A binder for the C-terminal stretch of this target, the replicative helicase inhibitor G39P N-terminal domain-containing protein, faced a mixed surface. Aliphatic side chains sat among charged ones on helices joined by a proline-containing loop. The chemical problem was to cover greasy patches without stripping water from polar groups and leaving them unpaired.

Target sequence: MTHDQIVQLLQVITTYDSRKLDGPTVAAWKEAAARARWDFPRALEAVHQHYATSTAWLMPGHVTEAIKAARRQPAPVSEVLAELTSAPPASPERRAELMAEIKRLADAKRVP

Starting design, a helical minibinder of 63 residues: SSETDFIDQLVYIFDNVEDDEVKLKYLELIYRQFSQAPDREDYAEYLELFKDRIDNMRAEINQ

The two are predicted to dock like this:
């Protein structure tokens, strides 16, 4: 997430809990977001969901756990299938490379 | 052919999907789809190898 996205996220948080927004806080939350690979839409949804159902003080760990849970939700099957059926034909070389890789991995894990 | 489509979709997923959890979901979906195809016996050996790959990925992600 960018600096501006972290500031925007923290501004939403302070609307709920009136916490102080300062440079050290922005830096700490930016570091947490980088380590946990946050995306802004899911982080924003996590903030709203947290304060819709809880009075607990929001910590970066709550946002991280909510994002992980949201990423485990199944994508709409129709959207995934449309993307996959639009896949371009692979080059013959790339097809052969992938199939050889899969076969090599399968052979390495087989019990003699 | 369904075999050609199967391989092309596998290549697409492995080359264009970076997140391992998303990749696993896409792989599981196409496994189900191609396992139910009328001509599935034409590429049954590939489906078996692919199932093993999916199971290994699931184990690695879930640890």
């Amino acid at each position: 997430m960018t600096h501006d996205q972290i500031v925007q996220l923290l501004q939403v948080i302070t609307t709920y809990d009136s916490r102080k927004l300062d440079g050290p806080t922005v830096a700490a939350w930016k570091e947490a977001a980088a380590r946990a690979r946050w995306d802004f839409p899911r982080a924003l949804e996590a903030v709203h969901q947290h304060y819709a159902t809880s009075t607990a003080w929001l910590m970066p760990g709550h946002v991280t756990e909510a994002i992980k849970a949201a990423r485990r939700q199944p994508a709409p099957v129709s959207e995934v299938l449309a993307e996959l059926t639009s896949a371009p034909p692979a080059s013959p070389e790339r097809r052969a490379e992938l199939m050889a890789e899969i076969k090599r991995l399968a052979d390495a894990k087989r019990v003699p | 052919s369904s075999e050609t489509d199967f391989i092309d979709q596998l290549v697409y997923i492995f080359d264009n999907v970076e997140d391992d959890e998303v990749k696993l979901k896409y792989l599981e979906l196409i496994y189900r789809q191609f396992s139910q195809a009328p001509d599935r016996e034409d590429y049954a050996e590939y489906l078996e190898l692919f199932k093993d790959r999916i199971d290994n990925m699931r184990a690695e992600i879930n640890q």

All structures and outcomes here were computed, so statements about binding describe the quality of a predicted interface and rest on no experiment. Every substitution was in the binder, and each trial was compared with the current lead, initially the starting design.

Trial 1 combined D8L and D15Y in helix 1, and the variant was predicted to bind more weakly. Two carboxylates gave way to larger, mostly nonpolar groups. Neither this variant nor the start could be placed reliably on the target, so there were no contacts to explain the difference.

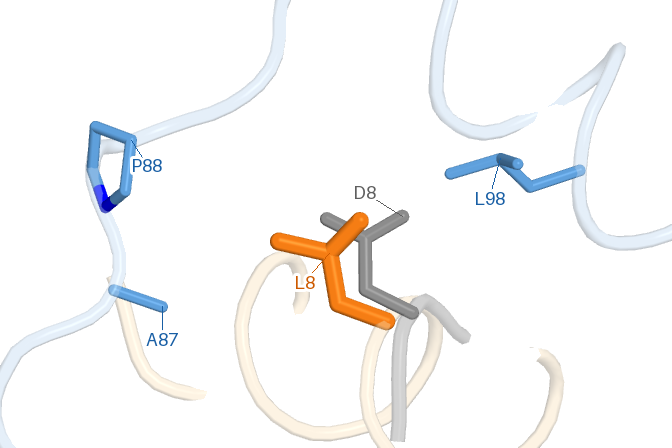
D8L near target A87, P88 and L98, with the old binder laid onto the new pose, the old side chain in gray, the new one in orange and target residues in blue. In every panel, a dashed line is a polar contact in that particular model; only those that persist from model to model count as bonds in the text.

In trial 2, D8Y alone was predicted to be harmful. The binding geometry remained uncertain, but this time the loss could be assigned to one change, the replacement of a small acid by an aromatic ring.

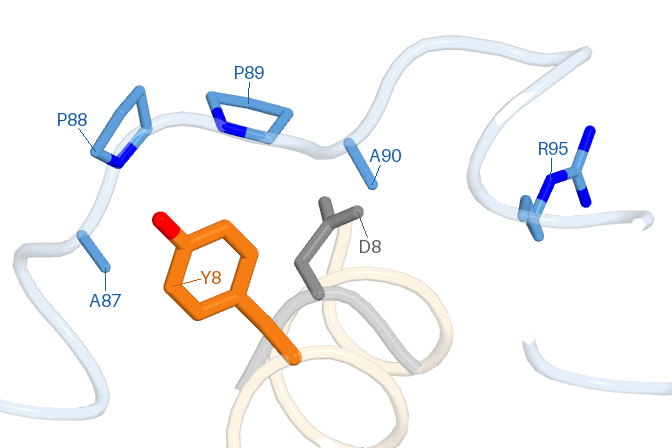
D8Y beside target A87, P88, P89, A90 and R95.

Trial 3 paired D8L with N56G in helix 3 and was less likely to bind, by the model. Again no dependable arrangement emerged. Glycine tends to destabilize helices, but its effect could not be separated from the loss of the aspartate. The start remained the current lead.

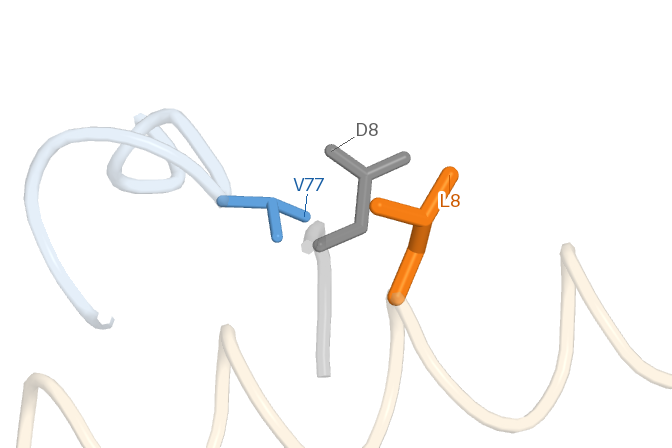
D8L near target V77, with the old binder superimposed on the new pose.

Trial 4 introduced L29I in helix 2 and Y46K in helix 3, giving a design predicted to bind more tightly. The binder now had a well-defined position, with I29 against target V77, V80 and L81, and K46 against target M99. Branched isoleucine plausibly suited that aliphatic cluster, while lysine's methylene chain can lie along a methionine and leave its charge in water. Neither substitution was tested alone, and both were carried forward.

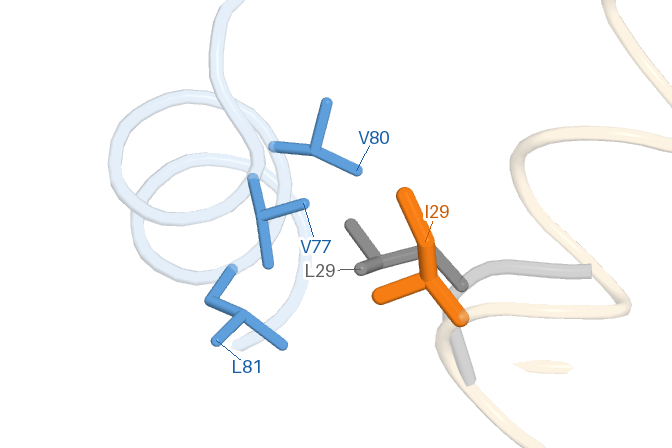
L29I with target V77, V80 and L81.

Trial 5, Q9T with V11E in helix 1, was predicted to bind much more weakly. Binder Q9 had rested on target L84, and V11 on target A90, R94 and L98, whereas the variant had no trustworthy placement. Pushing a carboxylate into a largely nonpolar contact was a likely cost, even with an arginine nearby, though the shorter threonine may have contributed.

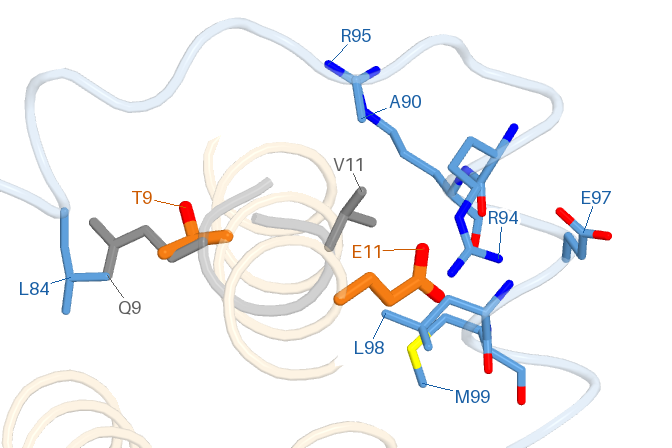
V11E and Q9T laid onto the earlier pose, near target residues including L84, A90, R94 and L98.

In trial 6, L49T and F50L in helix 3 were together predicted to be harmful. Binder L49 had lain against target K103, and F50 had grazed target I102. The new complex was too uncertain to read, but both side chains had shrunk, perhaps removing nonpolar bulk that supported the interface or the binder's own fold.

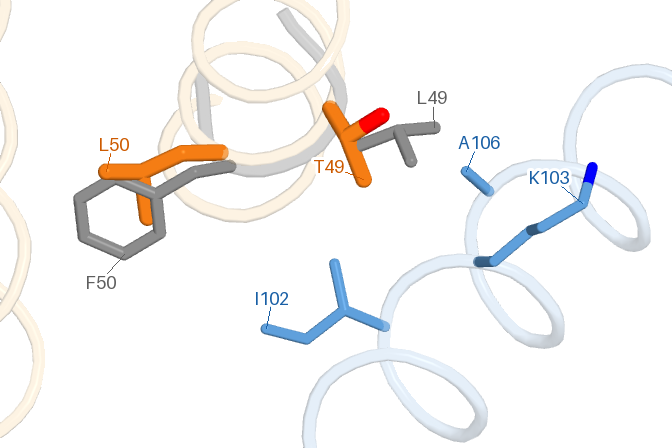
L49T and F50L overlaid on the earlier pose, with target I102, K103 and A106.

Trial 7 made the single substitution I30F in helix 2, which left the design far less likely to bind, by the model. The isoleucine had contacted target L84, and with phenylalanine the binder could no longer be positioned reliably. Since both residues are hydrophobic, the trouble probably lay in the size and flat shape of the ring.

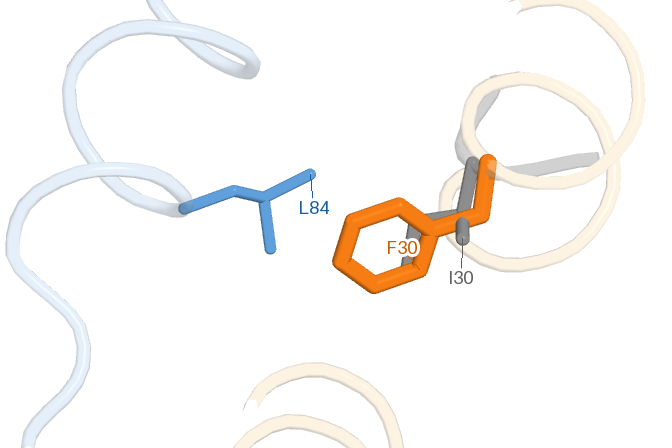
I30F superimposed on the earlier pose beside target L84.

Trial 8, K25Y in helix 2, was predicted to bind much more tightly. The lysine had touched target P74. Tyrosine kept that contact and added a hydrogen bond to the backbone of target A75. Aromatic rings sit well against proline, and an uncharged side chain was probably easier than lysine to shelter against this loop. K25Y joined the current lead.

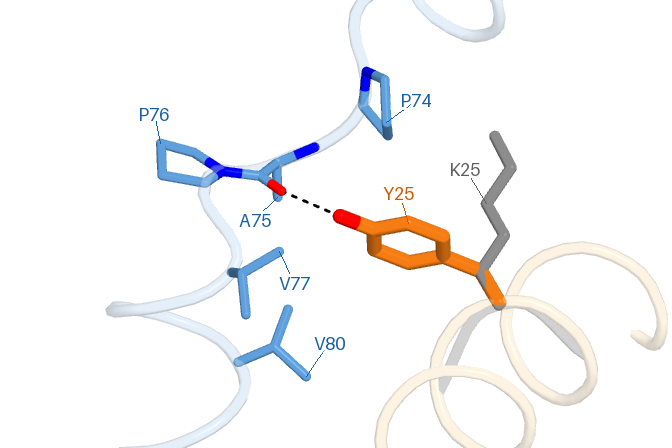
K25Y with target P74, A75, P76, V77 and V80, the old binder laid onto the new pose.

Trial 9 combined I13V in helix 1 with R53L in helix 3, and the pair was predicted to be helpful. Valine only brushed target L84, where isoleucine had made fuller contact. At binder position 53, arginine had met only target L105, while leucine reached I102, L105 and A106, an apparently good match for that nonpolar helix face.

Nearby, binder D52 gained contact with target A106, and binder N56 formed hydrogen bonds to the backbone of target L105 and A106. Binder I7, Y12 and L49 lost their packing against target M99, P88 and K103, respectively. The gains clustered around R53L, but the trial did not isolate it. Both substitutions were kept.

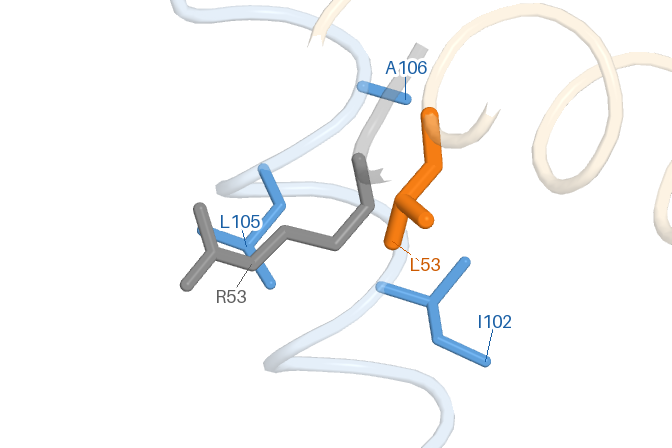
R53L with target I102, L105 and A106.

With D8E and N56I, trial 10 was predicted to bind far more weakly. Binder D8 had touched target P89, hydrogen-bonded to the backbone of A90 and formed a salt bridge with R95. The longer glutamate kept the packing and salt bridge but lost the hydrogen bond. Isoleucine, with no polar side-chain group, replaced the hydrogen bonds of binder N56 with simple contact to target A106. Binder D52 and L53 also lost that alanine, although helix 1 gained some packing. The missing bonds to the target backbone offered a plausible explanation at either position.

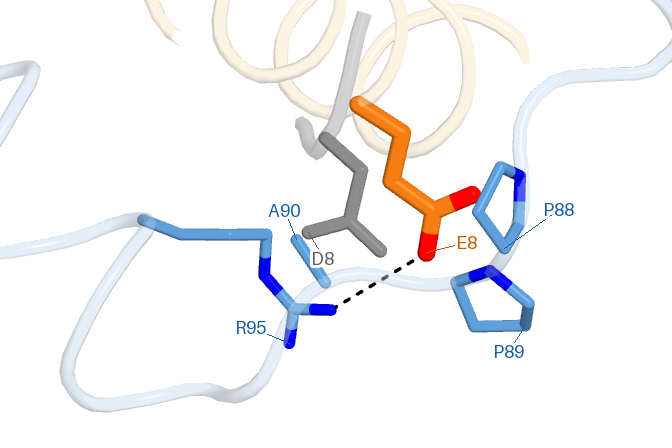
D8E beside target P88, P89, A90 and R95.

Trial 11, L53P, was less likely to bind, by the model. Of the leucine's target partners, proline retained only A106, and binder N56 lost its hydrogen bond to that residue. Binder F50 settled against target I102, apparently without compensating. Proline lacks a backbone NH and may have distorted helix 3.

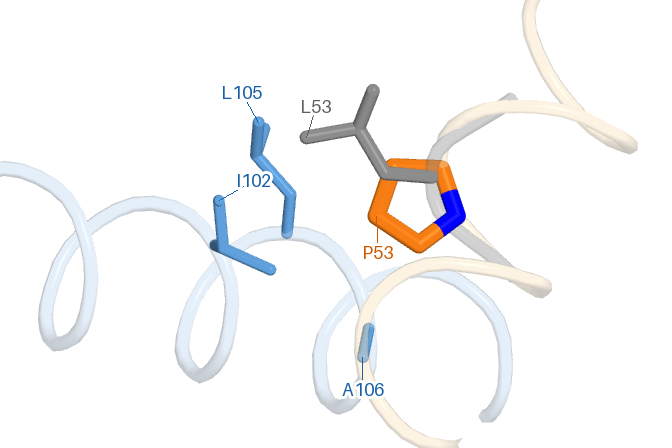
L53P alongside target I102, L105 and A106.

In trial 12, L49F was predicted to be harmless, with no clear gain. The leucine had only skimmed target I102, K103 and A106. Phenylalanine leaned on target K103, and binder I7 regained target M99. This position seemed peripheral enough to accept a ring, and the current lead kept L49.

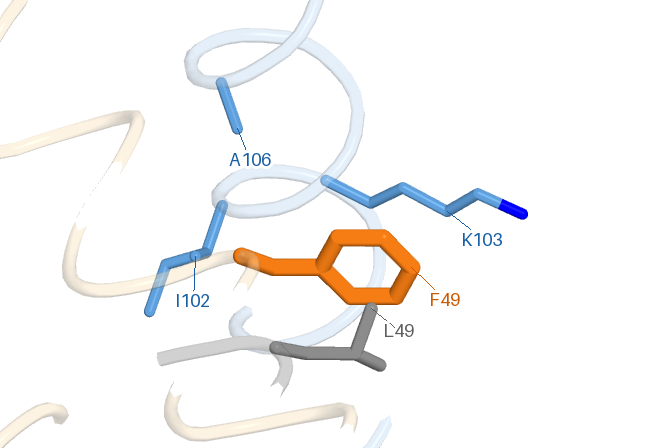
L49F near target I102, K103 and A106.

Trial 13 brought Y12M in helix 1 together with Q33Y in helix 2 and was predicted to be very harmful. Binder Y12 had hydrogen-bonded to target E83 and lain against both E83 and A87, whereas methionine kept only the alanine contact. Binder Q33 had lightly touched target L81, and its replacement found no consistent partner. Losing the tyrosine hydroxyl may have mattered, but the whole binder also shifted, so the cause stayed ambiguous.

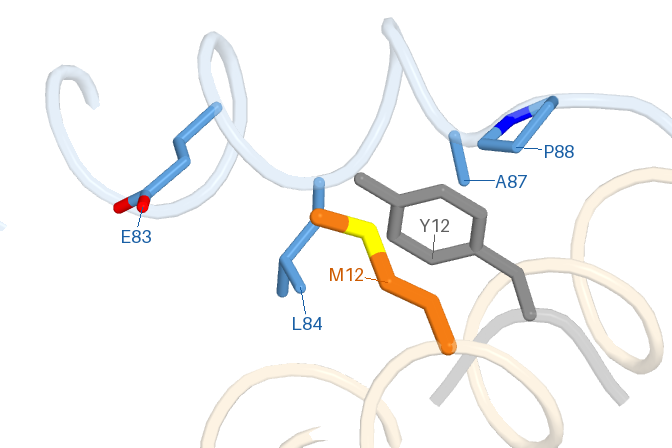
Y12M with target E83, L84, A87 and P88.

Trial 14, L53A with I61L in helix 3, was predicted to bind about as tightly as the current lead. Alanine held target L105 and A106 but lost I102, and binder position 61 made no lasting contact either way. Meanwhile binder I7, L10 and F14 picked up target M99, L98 and I102, respectively, which may have offset the smaller side chain. Neither substitution was retained.

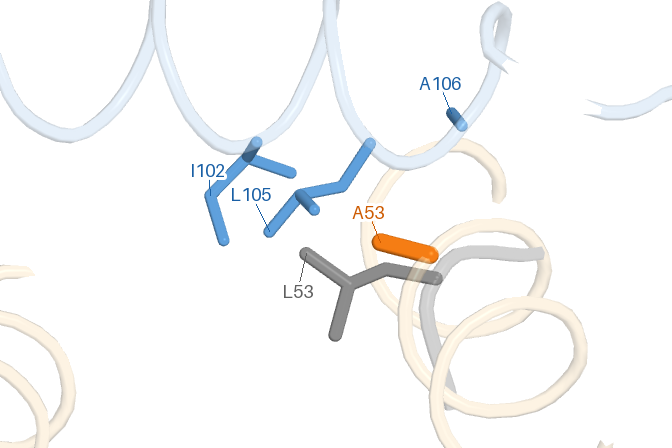
L53A beside target I102, L105 and A106.

In trial 15, Y12D and F14V in helix 1 made the design much less likely to bind, by the model. No reliable complex remained. Aspartate would have put a negative charge near target E83, the tyrosine's hydrogen-bond partner, and valine offered less reach toward target L98 than phenylalanine had. Either could have accounted for the loss.

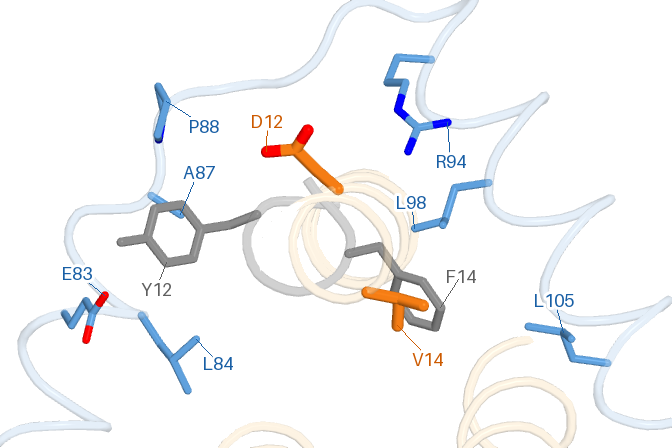
Y12D and F14V laid onto the earlier pose, among target residues including E83, A87 and L98.

Trial 16 tested Y25M, which left predicted binding essentially unchanged. Methionine gave up the contact with target P74 and the backbone hydrogen bond, touching target D39 and A75 instead. Binder I7, Y12 and D19 gained contacts with target M99, L84 and R37, respectively. The tyrosine's hydrogen bond thus looked dispensable, and its advantage over lysine may have come from being sizeable and uncharged. Y25 stayed in the current lead.

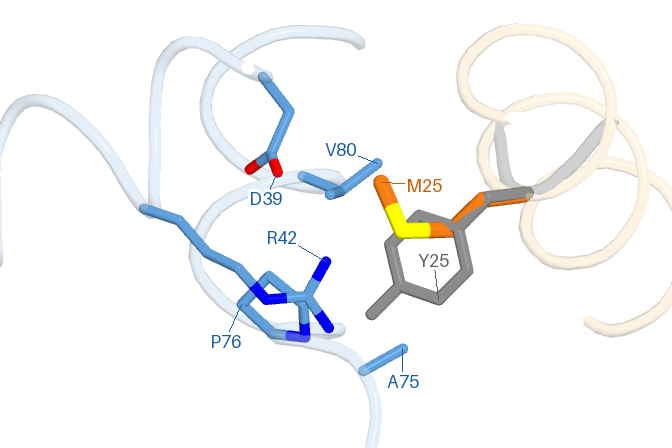
Y25M with target D39, R42, A75, P76 and V80, the old binder overlaid on the new pose.

Trial 17 paired V11F with L49W and was predicted to bind much more weakly. Binder V11 had fitted among target A90, R94 and L98, while L49 had made only glancing contacts, and the variant's placement was uncertain. The earlier tolerance of L49F pointed toward crowding at binder position 11, although tryptophan is larger still and could not be excluded.

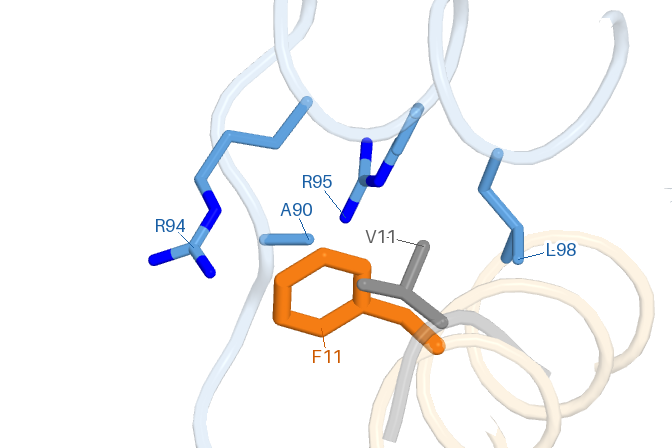
V11F with target A90, R94, R95 and L98.

In trial 18, D15F in helix 1 was predicted to be strongly harmful. The aspartate had formed a salt bridge with target R94, which phenylalanine could not reproduce, and the model no longer settled on a credible complex. Because this substitution came alone, it suggested that the charge pair helped hold helix 1 in place.

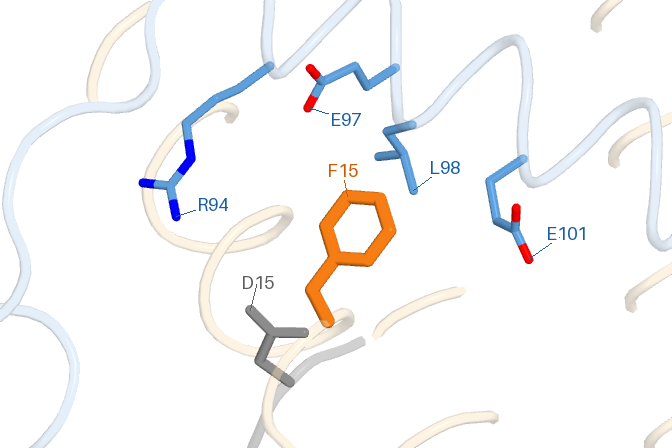
D15F near target R94, E97, L98 and E101.

Trial 19, E41K in helix 3, was about as likely to bind as the current lead, by the model. Neither side chain engaged the target consistently, which probably explained why reversing the charge mattered so little. It was not carried forward.

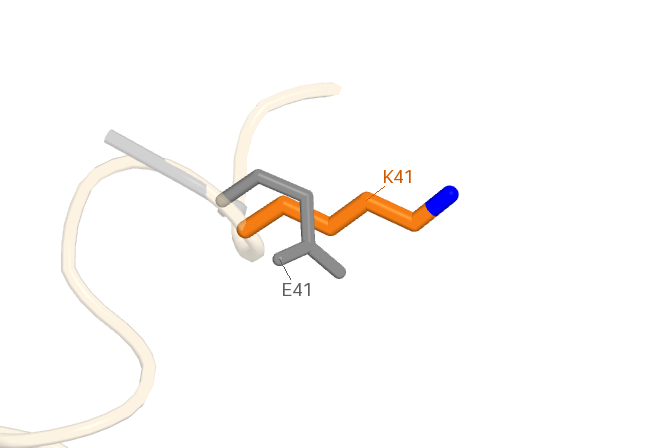
E41K, with no target residue close enough to be drawn.

The best design overall was the one from trial 9, carrying I13V, K25Y, L29I, Y46K and R53L. It had a confidently modelled interface and was predicted to bind far more tightly than the start.

Final sequence: SSETDFIDQLVYVFDNVEDDEVKLYYLEIIYRQFSQAPDREDYAEKLELFKDLIDNMRAEINQ

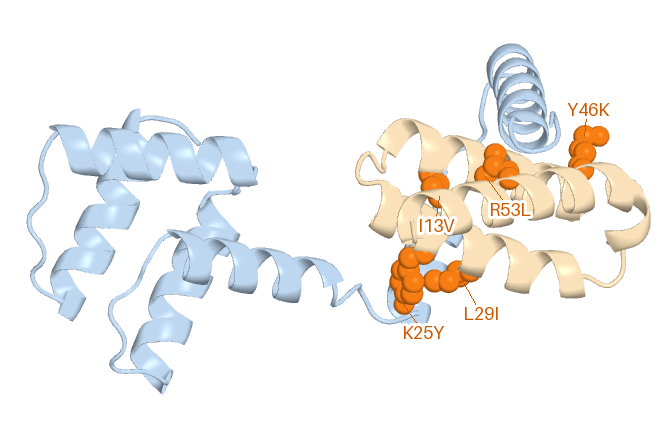
The whole final complex, with the target in pale blue, the binder in pale orange and side chains that differ from the start as orange spheres.

Taken together, the predictions favored closely fitted nonpolar contacts bordered by specific polar ones. On binder helix 1, that meant aspartates at 8 and 15 for target R95 and R94, compact V11 and aromatic F14 against target L98, and Y12 bonding to target E83. On helix 2, they favored aliphatic I29 and I30 over target V77, V80, L81 and L84, with uncharged tyrosine or methionine at binder position 25. Binder Y26 also bonded to target E83 but was never varied. On helix 3, the favored arrangement put K46 against target M99, leucine or alanine at 53 against target L105 and A106, and N56 within hydrogen-bonding reach of their backbone.

The clearest things to avoid, by the model, were aromatic rings at binder positions 8, 15 and 30, and proline at 53. Paired substitutions argued more tentatively against charge or bulk at 11 and against removing the hydrogen-bonding side chains at 12 and 56.